# Minibinder interface with RuvA

The target was the Holliday junction branch migration complex subunit RuvA.

Target sequence: MIGRLQGVLAEKQPSWVILDVQGVGYEVDLPLSVFAGLPALNEPLTLWIHQVIREDANLLYGFARLEDRQLFRELIKVSGIGPKVALAILSSLESRQLLTVIQEGDLQSLTRVPGIGKKTAERLLVDLKDRLKSWQPQQMAKLELPMDAQQPKTDHRAEAEAALIALGYKPTEASRALSGIDPEGKDTQALIKAALQSVSR

Starting binder sequence: SLGMRILRILRLLNITLYVLGIPDDIDEGYLYRYVRRIYKRLLRIYGIDPDSEEAKLYFEFFFEMYIHARREAARERRQQ

Modelled complex:
Amino acid sequence: MIGRLQGVLAEKQPSWVILDVQGVGYEVDLPLSVFAGLPALNEPLTLWIHQVIREDANLLYGFARLEDRQLFRELIKVSGIGPKVALAILSSLESRQLLTVIQEGDLQSLTRVPGIGKKTAERLLVDLKDRLKSWQPQQMAKLELPMDAQQPKTDHRAEAEAALIALGYKPTEASRALSGIDPEGKDTQALIKAALQSVSR
Amino acid sequence: SLGMRILRILRLLNITLYVLGIPDDIDEGYLYRYVRRIYKRLLRIYGIDPDSEEAKLYFEFFFEMYIHARREAARERRQQ
Repeated sequence: MIGRLQGVLAEKQPSWVILDVQGVGYEVDLPLSVFAGLPALNEPLTLWIHQVIREDANLLYGFARLEDRQLFRELIKVSGIGPKVALAILSSLESRQLLTVIQEGDLQSLTRVPGIGKKTAERLLVDLKDRLKSWQPQQMAKLELPMDAQQPKTDHRAEAEAALIALGYKPTEASRALSGIDPEGKDTQALIKAALQSVSR
Repeated sequence: SLGMRILRILRLLNITLYVLGIPDDIDEGYLYRYVRRIYKRLLRIYGIDPDSEEAKLYFEFFFEMYIHARREAARERRQQ
């Protein structure tokens, strides 16, 4: 089984890359977090690999860190979560954010991920919490490290305003809609939803 | 980095699409163009060239994941 590839980033395409390893080009599907951190074309790259072999397919999924691949492997064990949905989860939530969501039982953050309904989110919270209990403290600590240590704090109001403007509202309309909303305890999603309800009258 | 900035924009795009509650039966060609338009507006708001090759590559990767996950969710709802 292929567990790791070290080579040169030969191609970036929608949904996959080609990693050239000694003249062999491997097609590897990636979460967006891995894709965002890729080097320039023709630069060295190492990926931890999860391989799926079927009668009609041989698929490679790639991760920047070993612990991210191990988390992916736990995700796909959950009923209703295949590799594509697991990539969507890891593209929507960084590994440390996913750990927080699981520890806090944050069902809403999971149902926001495309392809995850309430039943699947509930199974994920229970099953993954149980599986992670058996992990060593060093593995858990590595997952809790941010991929970008200087990542700025989220400004939920600024994000909601940008979303409204991107939907076609004038900047003054977006700002007015958000100023009429009590921001206490509301994340970006809650602010956008409340603002859209406000402007639809 | 530029890649991380674009990733934050794509996450905001995903939240926005989730809140909109786009119907399961929408034409996917129309959905592609609609989502791309919102994405380009977000890029402009955050001072990123919406026509850059890097921004286009990230969008294609995002949309492929988005549409596959969306099809899977629709299939699951029909079986319930």

All structures and effects described here were computed, not measured by experiment.

## Binder helices 2 and 3

The first mutant carried V35A in binder helix 2, where the valine had no lasting contact with the target. What followed for predicted binding was no net effect, and the starting design remained the current lead. Alanine did not engage the target either, which probably explains why side-chain size mattered little here.

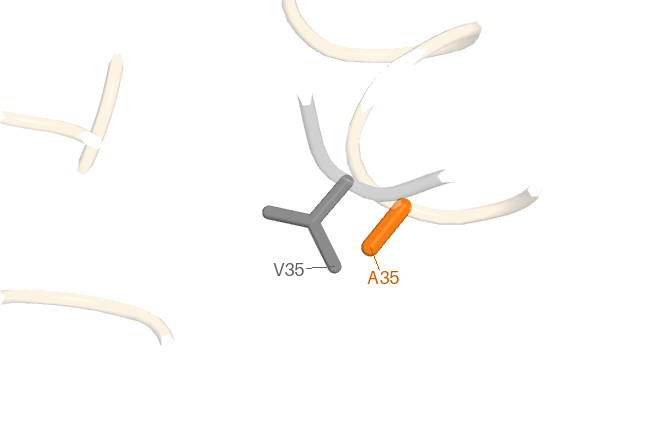
V35A, with the old side chain in gray and the new one in orange; target residues, blue in other close-ups, are too distant to be drawn. In every panel, a dashed line is a polar contact in that particular model; a bond that most other predictions lack is treated as absent in the text.

M65E replaced a helix 3 methionine that only grazed target K84, L87 and A88. Modelled target engagement was comparable to the current lead, and the edit was not kept. The glutamate formed a salt bridge with target K84, but the binder also shifted, and its L7 traded target L32 and S33 for F35. The rearrangement may have offset any benefit from the charge pair.

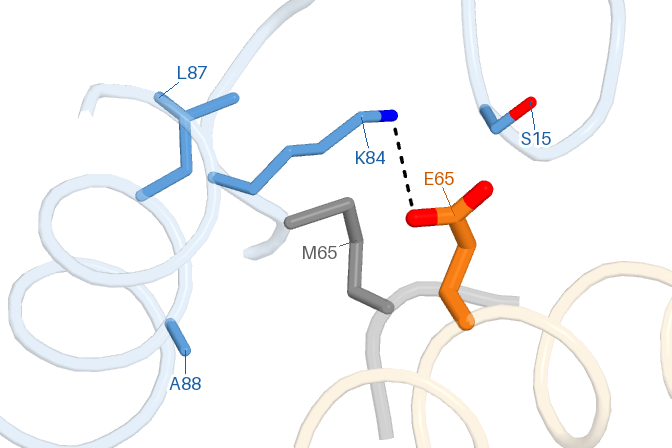
M65E beside target S15, K84, L87 and A88.

F61H changed a helix 3 phenylalanine that rested against target S15, L30, P31 and L32. With this edit, the modelled complex seemed more tightly bound, and the mutant became the current lead. Histidine lay against target P14, S15 and L32, while binder Y58 took over contact with target P14 from binder E60. A smaller, more polar ring may suit a site that mixes hydrophobic side chains with serine and backbone groups.

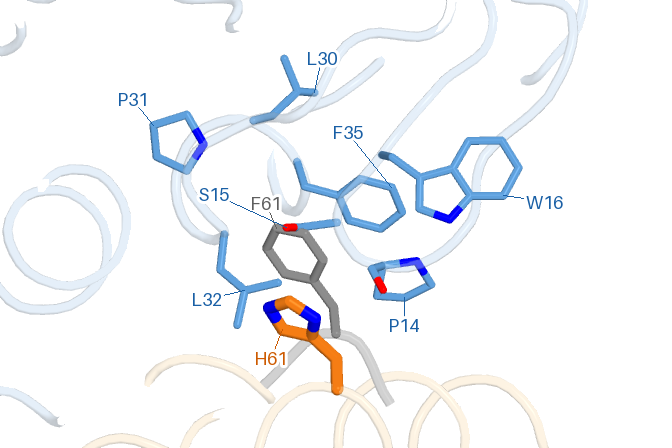
F61H among target P14, S15, L30, P31 and L32.

## Packing sites across the three binder helices

L12K put a lysine in helix 1, where the leucine had packed against target E159. The predicted result was a severe impairment of binding, and the edit was discarded. The binder could no longer be placed reliably on the target, so there were no new contacts to interpret. Although lysine can pair with glutamate, this position may need hydrophobic packing and be too enclosed to accept a charge.

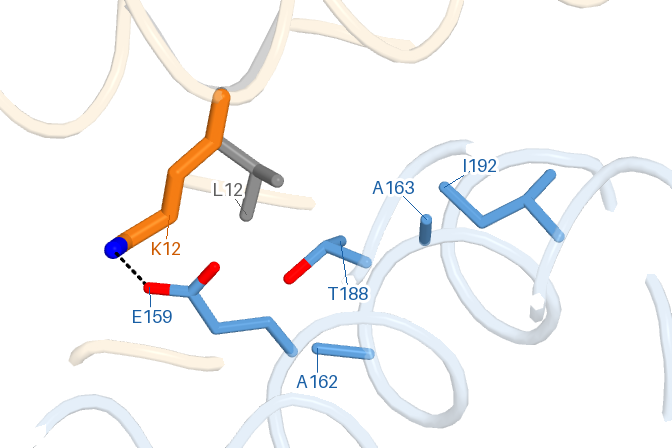
L12K with target E159, A162, A163, T188 and I192.

I15L exchanged a helix 1 isoleucine, which touched target Q189, for its isomer. Computed engagement was on a par with the current lead, which stayed in place. Leucine reached target R112 and T188 as well as Q189. Either branched hydrophobic residue apparently filled the space adequately, and touching more neighbours brought no clear advantage.

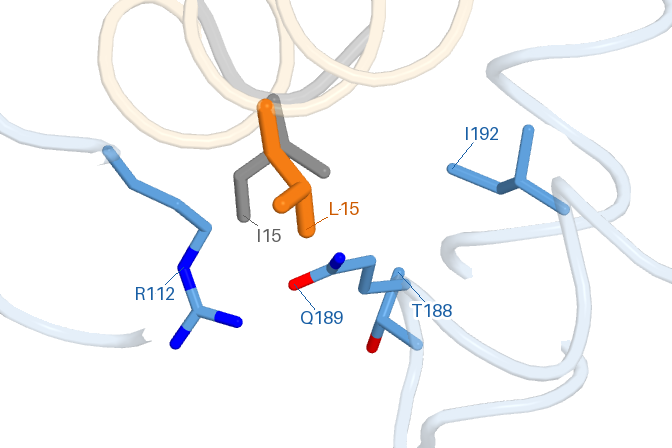
I15L near target R112, T188, Q189 and I192.

Y58F removed the hydroxyl from a helix 3 tyrosine that lay against target P14, L32 and F35. The predicted complex seemed just as tightly bound, and tyrosine was retained. Phenylalanine kept those contacts and added target A36, suggesting that the hydroxyl contributed little on this hydrophobic patch.

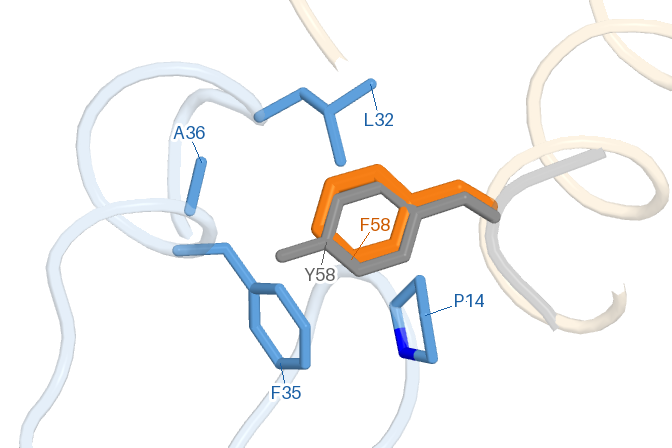
Y58F beside target P14, L32, F35 and A36.

A69G removed the methyl group with which this helix 3 position leaned on target P114. What followed was an enhancement of predicted binding, and A69G joined F61H in the current lead. Glycine made only glancing contact with target P114 and G115. It may have let the helix settle more comfortably beside that loop, but the contacts alone did not explain the gain.

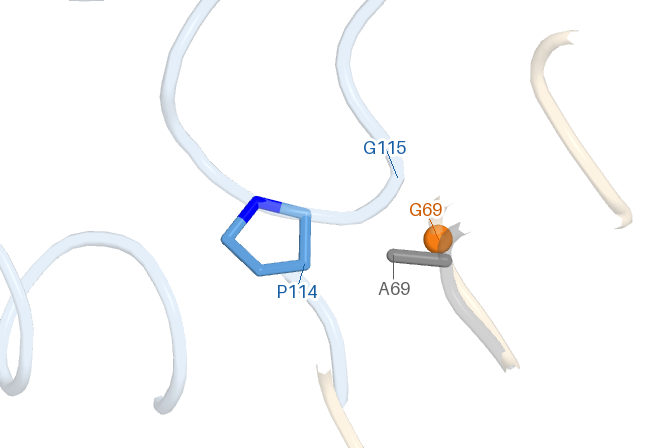
A69G next to target P114 and G115.

I38V shortened a helix 2 isoleucine that sat against target A166 and L167. Predicted engagement was similar to that of the current lead, so the edit was left out. Valine touched the same residues, and the extra carbon of isoleucine was probably dispensable.

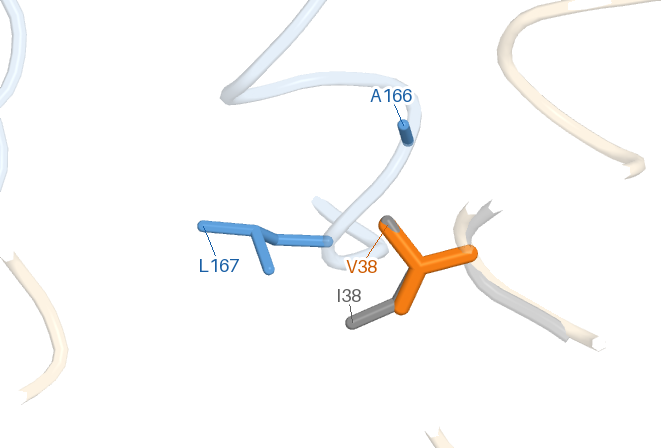
I38V with target A166 and L167.

## Binder helices 1 and 2

Y18G removed a helix 1 side chain that lay across target R112 and Q189. With this edit, the modelled complex seemed more loosely bound, and the current lead stood. Glycine had no persistent contact, and elsewhere binder L7 lost target A36 while binder H61 lost target S15. Loss of the broad tyrosine ring was the likely cause, perhaps compounded by a more flexible helix.

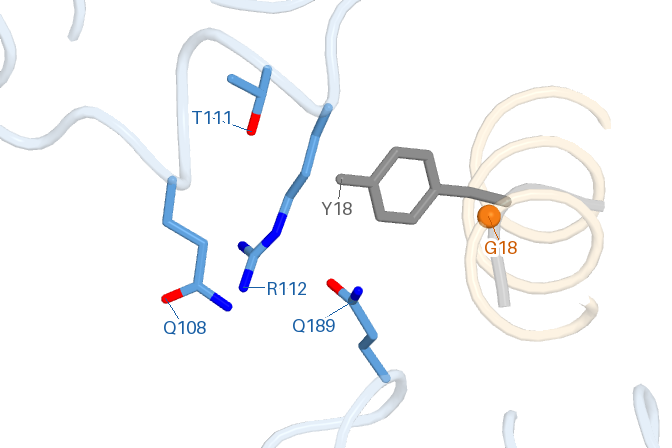
Y18G with target Q108, T111, R112 and Q189.

M4R replaced a methionine near the start of helix 1 that touched target A36. There was no net effect on predicted binding, and the edit was not carried forward. Arginine still met target A36 and added packing and a salt bridge with target D148. As with M65E, a new charge pair was not enough, possibly because water competes well for such groups.

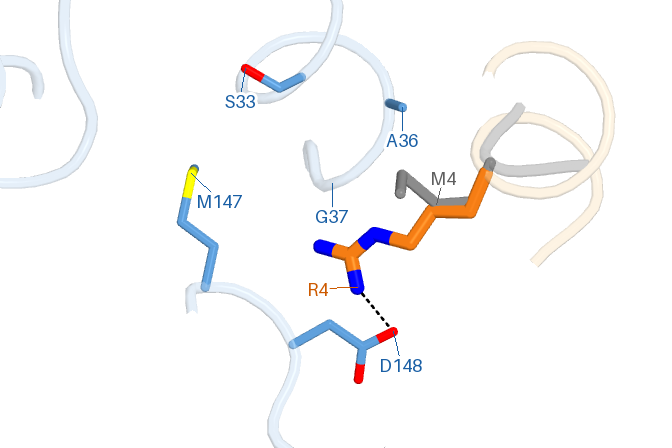
M4R near target S33, A36, G37, M147 and D148.

Y18L put an aliphatic side chain in place of the helix 1 tyrosine that spanned target R112 and Q189. Computed engagement was reduced relative to the current lead, and the mutant was dropped. Leucine held on to target R112 but not Q189. Binder R8 also lost target P152, and binder R11 lost its hydrogen bond to the backbone of target S91. Hydrophobicity alone apparently could not replace the reach and shape of the ring.

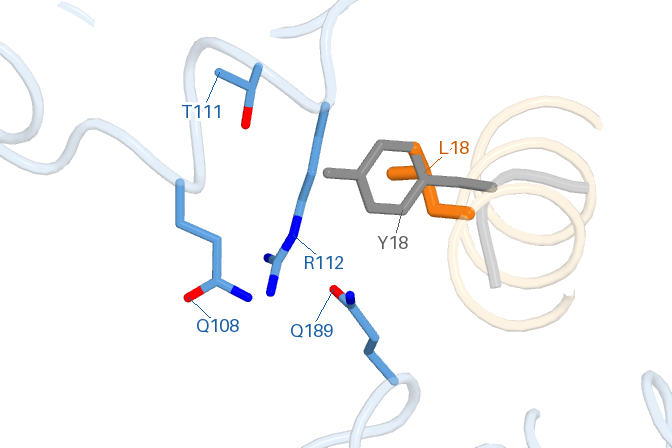
Y18L beside target Q108, T111, R112 and Q189.

L12K was also tested with A69G present, replacing the helix 1 leucine next to target E159. The predicted complex seemed far more loosely bound, and leucine stayed. Once again no dependable binding arrangement emerged, consistent with a packing site that tolerates lysine poorly.

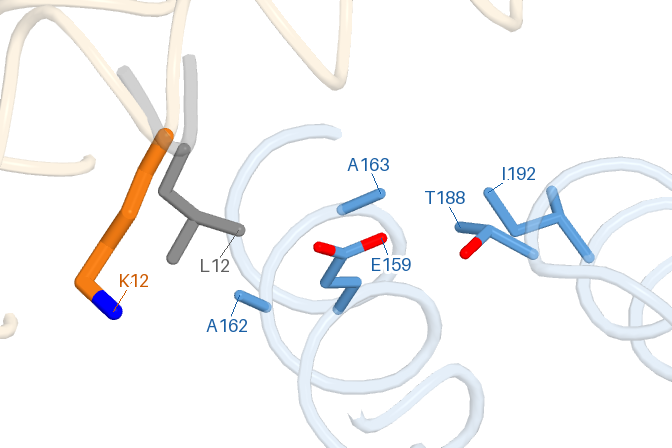
L12K among target E159, A162, A163, T188 and I192.

L42I moved the branch point of a helix 2 side chain that contacted target A162 and A166. Predicted binding showed no net change, and the current lead was kept. Isoleucine touched only target A166, which binder I38 and I45 no longer reached. This patch seemed to tolerate some loss of packing, though the contacts did not show why.

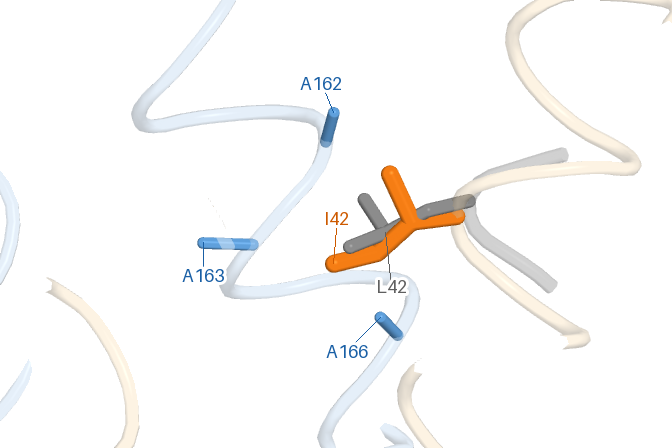
L42I next to target A162, A163 and A166.

## The target surfaces around S91, R112 and F35

R11A truncated the binder's helix 1 arginine that hydrogen-bonded to the backbone of target S91. Modelled engagement fell far below that of the current lead, and the edit was rejected. Alanine made no sustained contact, and binder M65 lost its packing against target K84. The arginine probably served as an anchor, its long side chain delivering a hydrogen-bond donor to the target backbone.

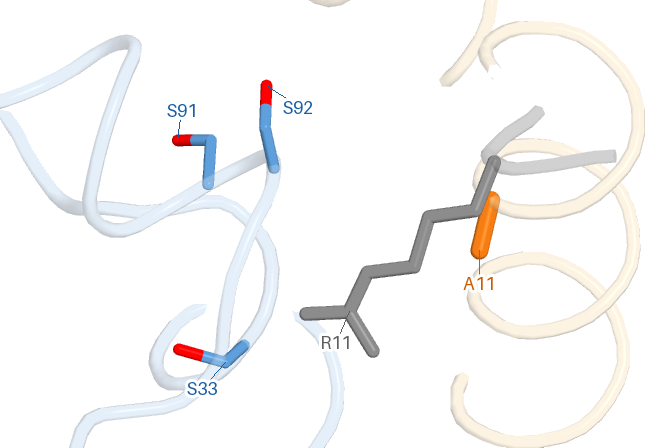
R11A with target S33, S91 and S92.

Y18D placed a short acidic residue in helix 1, where tyrosine had rested on target R112 and Q189. The computed complex seemed less tightly bound, so tyrosine remained. Aspartate hydrogen-bonded to target Q189 but did not reproduce the packing. Together with the glycine and leucine mutants, this pointed to a need for the large aromatic side chain.

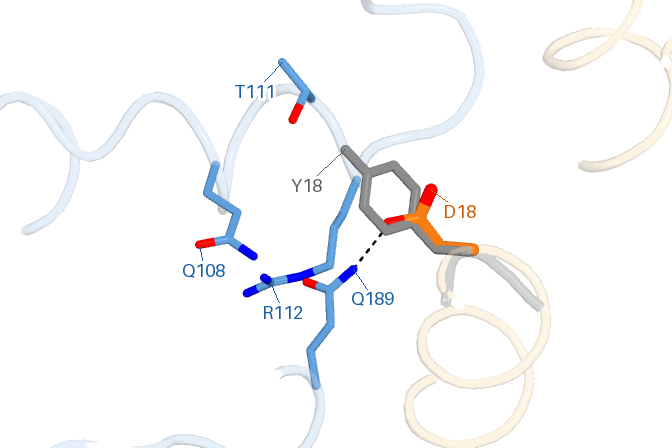
Y18D near target Q108, T111, R112 and Q189.

R11E reversed the charge of the helix 1 residue that bonded to the backbone of target S91. What followed was an impairment of predicted binding, and the current lead was unchanged. Glutamate merely brushed target S91 and S92, and its carboxylate cannot donate a hydrogen bond. Loss of that bond would fit both mutants at this position, although the contacts did not establish why alanine fared worse.

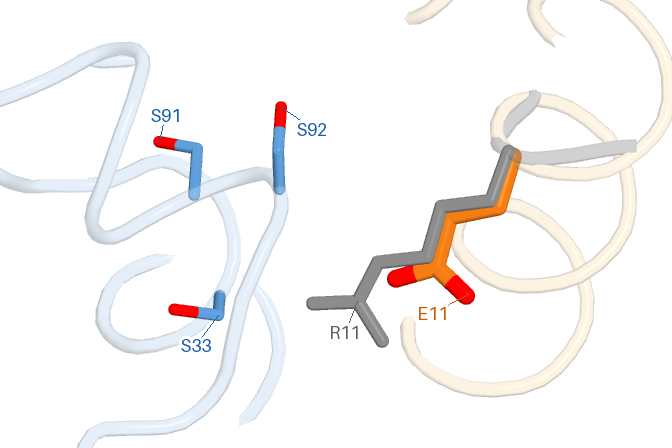
R11E beside target S33, S91 and S92.

Y58M substituted methionine for the helix 3 tyrosine lying on target P14, L32 and F35. Predicted engagement improved relative to the current lead, and the edit was kept. Methionine packed against target L32, F35 and A36. Nearby, binder L57 gained target F35, binder E60 regained target P14, and binder H61 formed a hydrogen bond to the backbone of target L30. Binder R8 and M65 lost target P152 and K84, respectively. Since phenylalanine had been neutral, the benefit may have come from a slimmer, flexible side chain letting its neighbours approach.

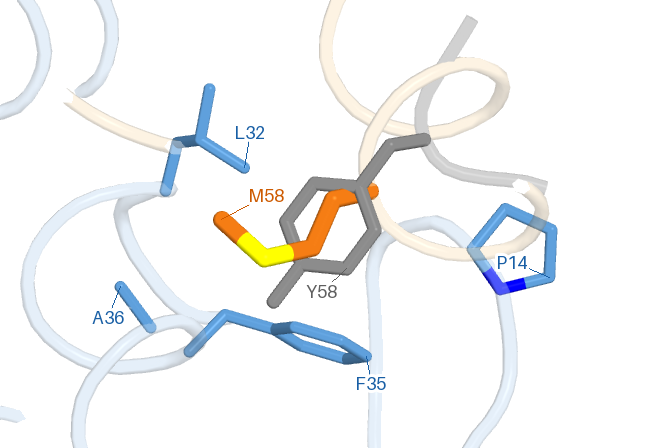
Y58M among target P14, L32, F35 and A36.

## The whole interface

The best design was F61H+A69G+Y58M. It was predicted to bind far better than the starting design, with a confidently modelled interface.

Final binder sequence: SLGMRILRILRLLNITLYVLGIPDDIDEGYLYRYVRRIYKRLLRIYGIDPDSEEAKLMFEHFFEMYIHGRREAARERRQQ

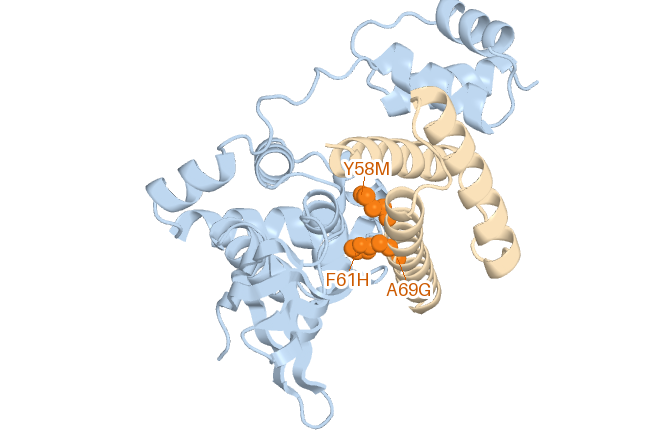
The final complex, with the target in pale blue, the binder in pale orange and the side chains changed by F61H+A69G+Y58M as orange spheres.

In binder helix 1, the predictions favored arginine at position 11 to bond with the backbone of target S91, leucine at 12 against target E159, and tyrosine at 18 across target R112 and Q189. These positions appeared to carry the interface. Binder helix 2 added hydrophobic packing along target A162, A166 and L167, and conservative swaps were tolerated at binder positions 38 and 42, as at 15 in helix 1.

In binder helix 3, the predictions favored less bulk: flexible, hydrophobic methionine at 58 on target L32, F35 and A36, histidine at 61 near target S15 and L30, and glycine at 69 beside target P114. They argued against lysine at binder position 12, losing the arginine at 11, and smaller, nonaromatic residues at 18. Salt bridges added from binder positions 4 or 65 offered no expected gain.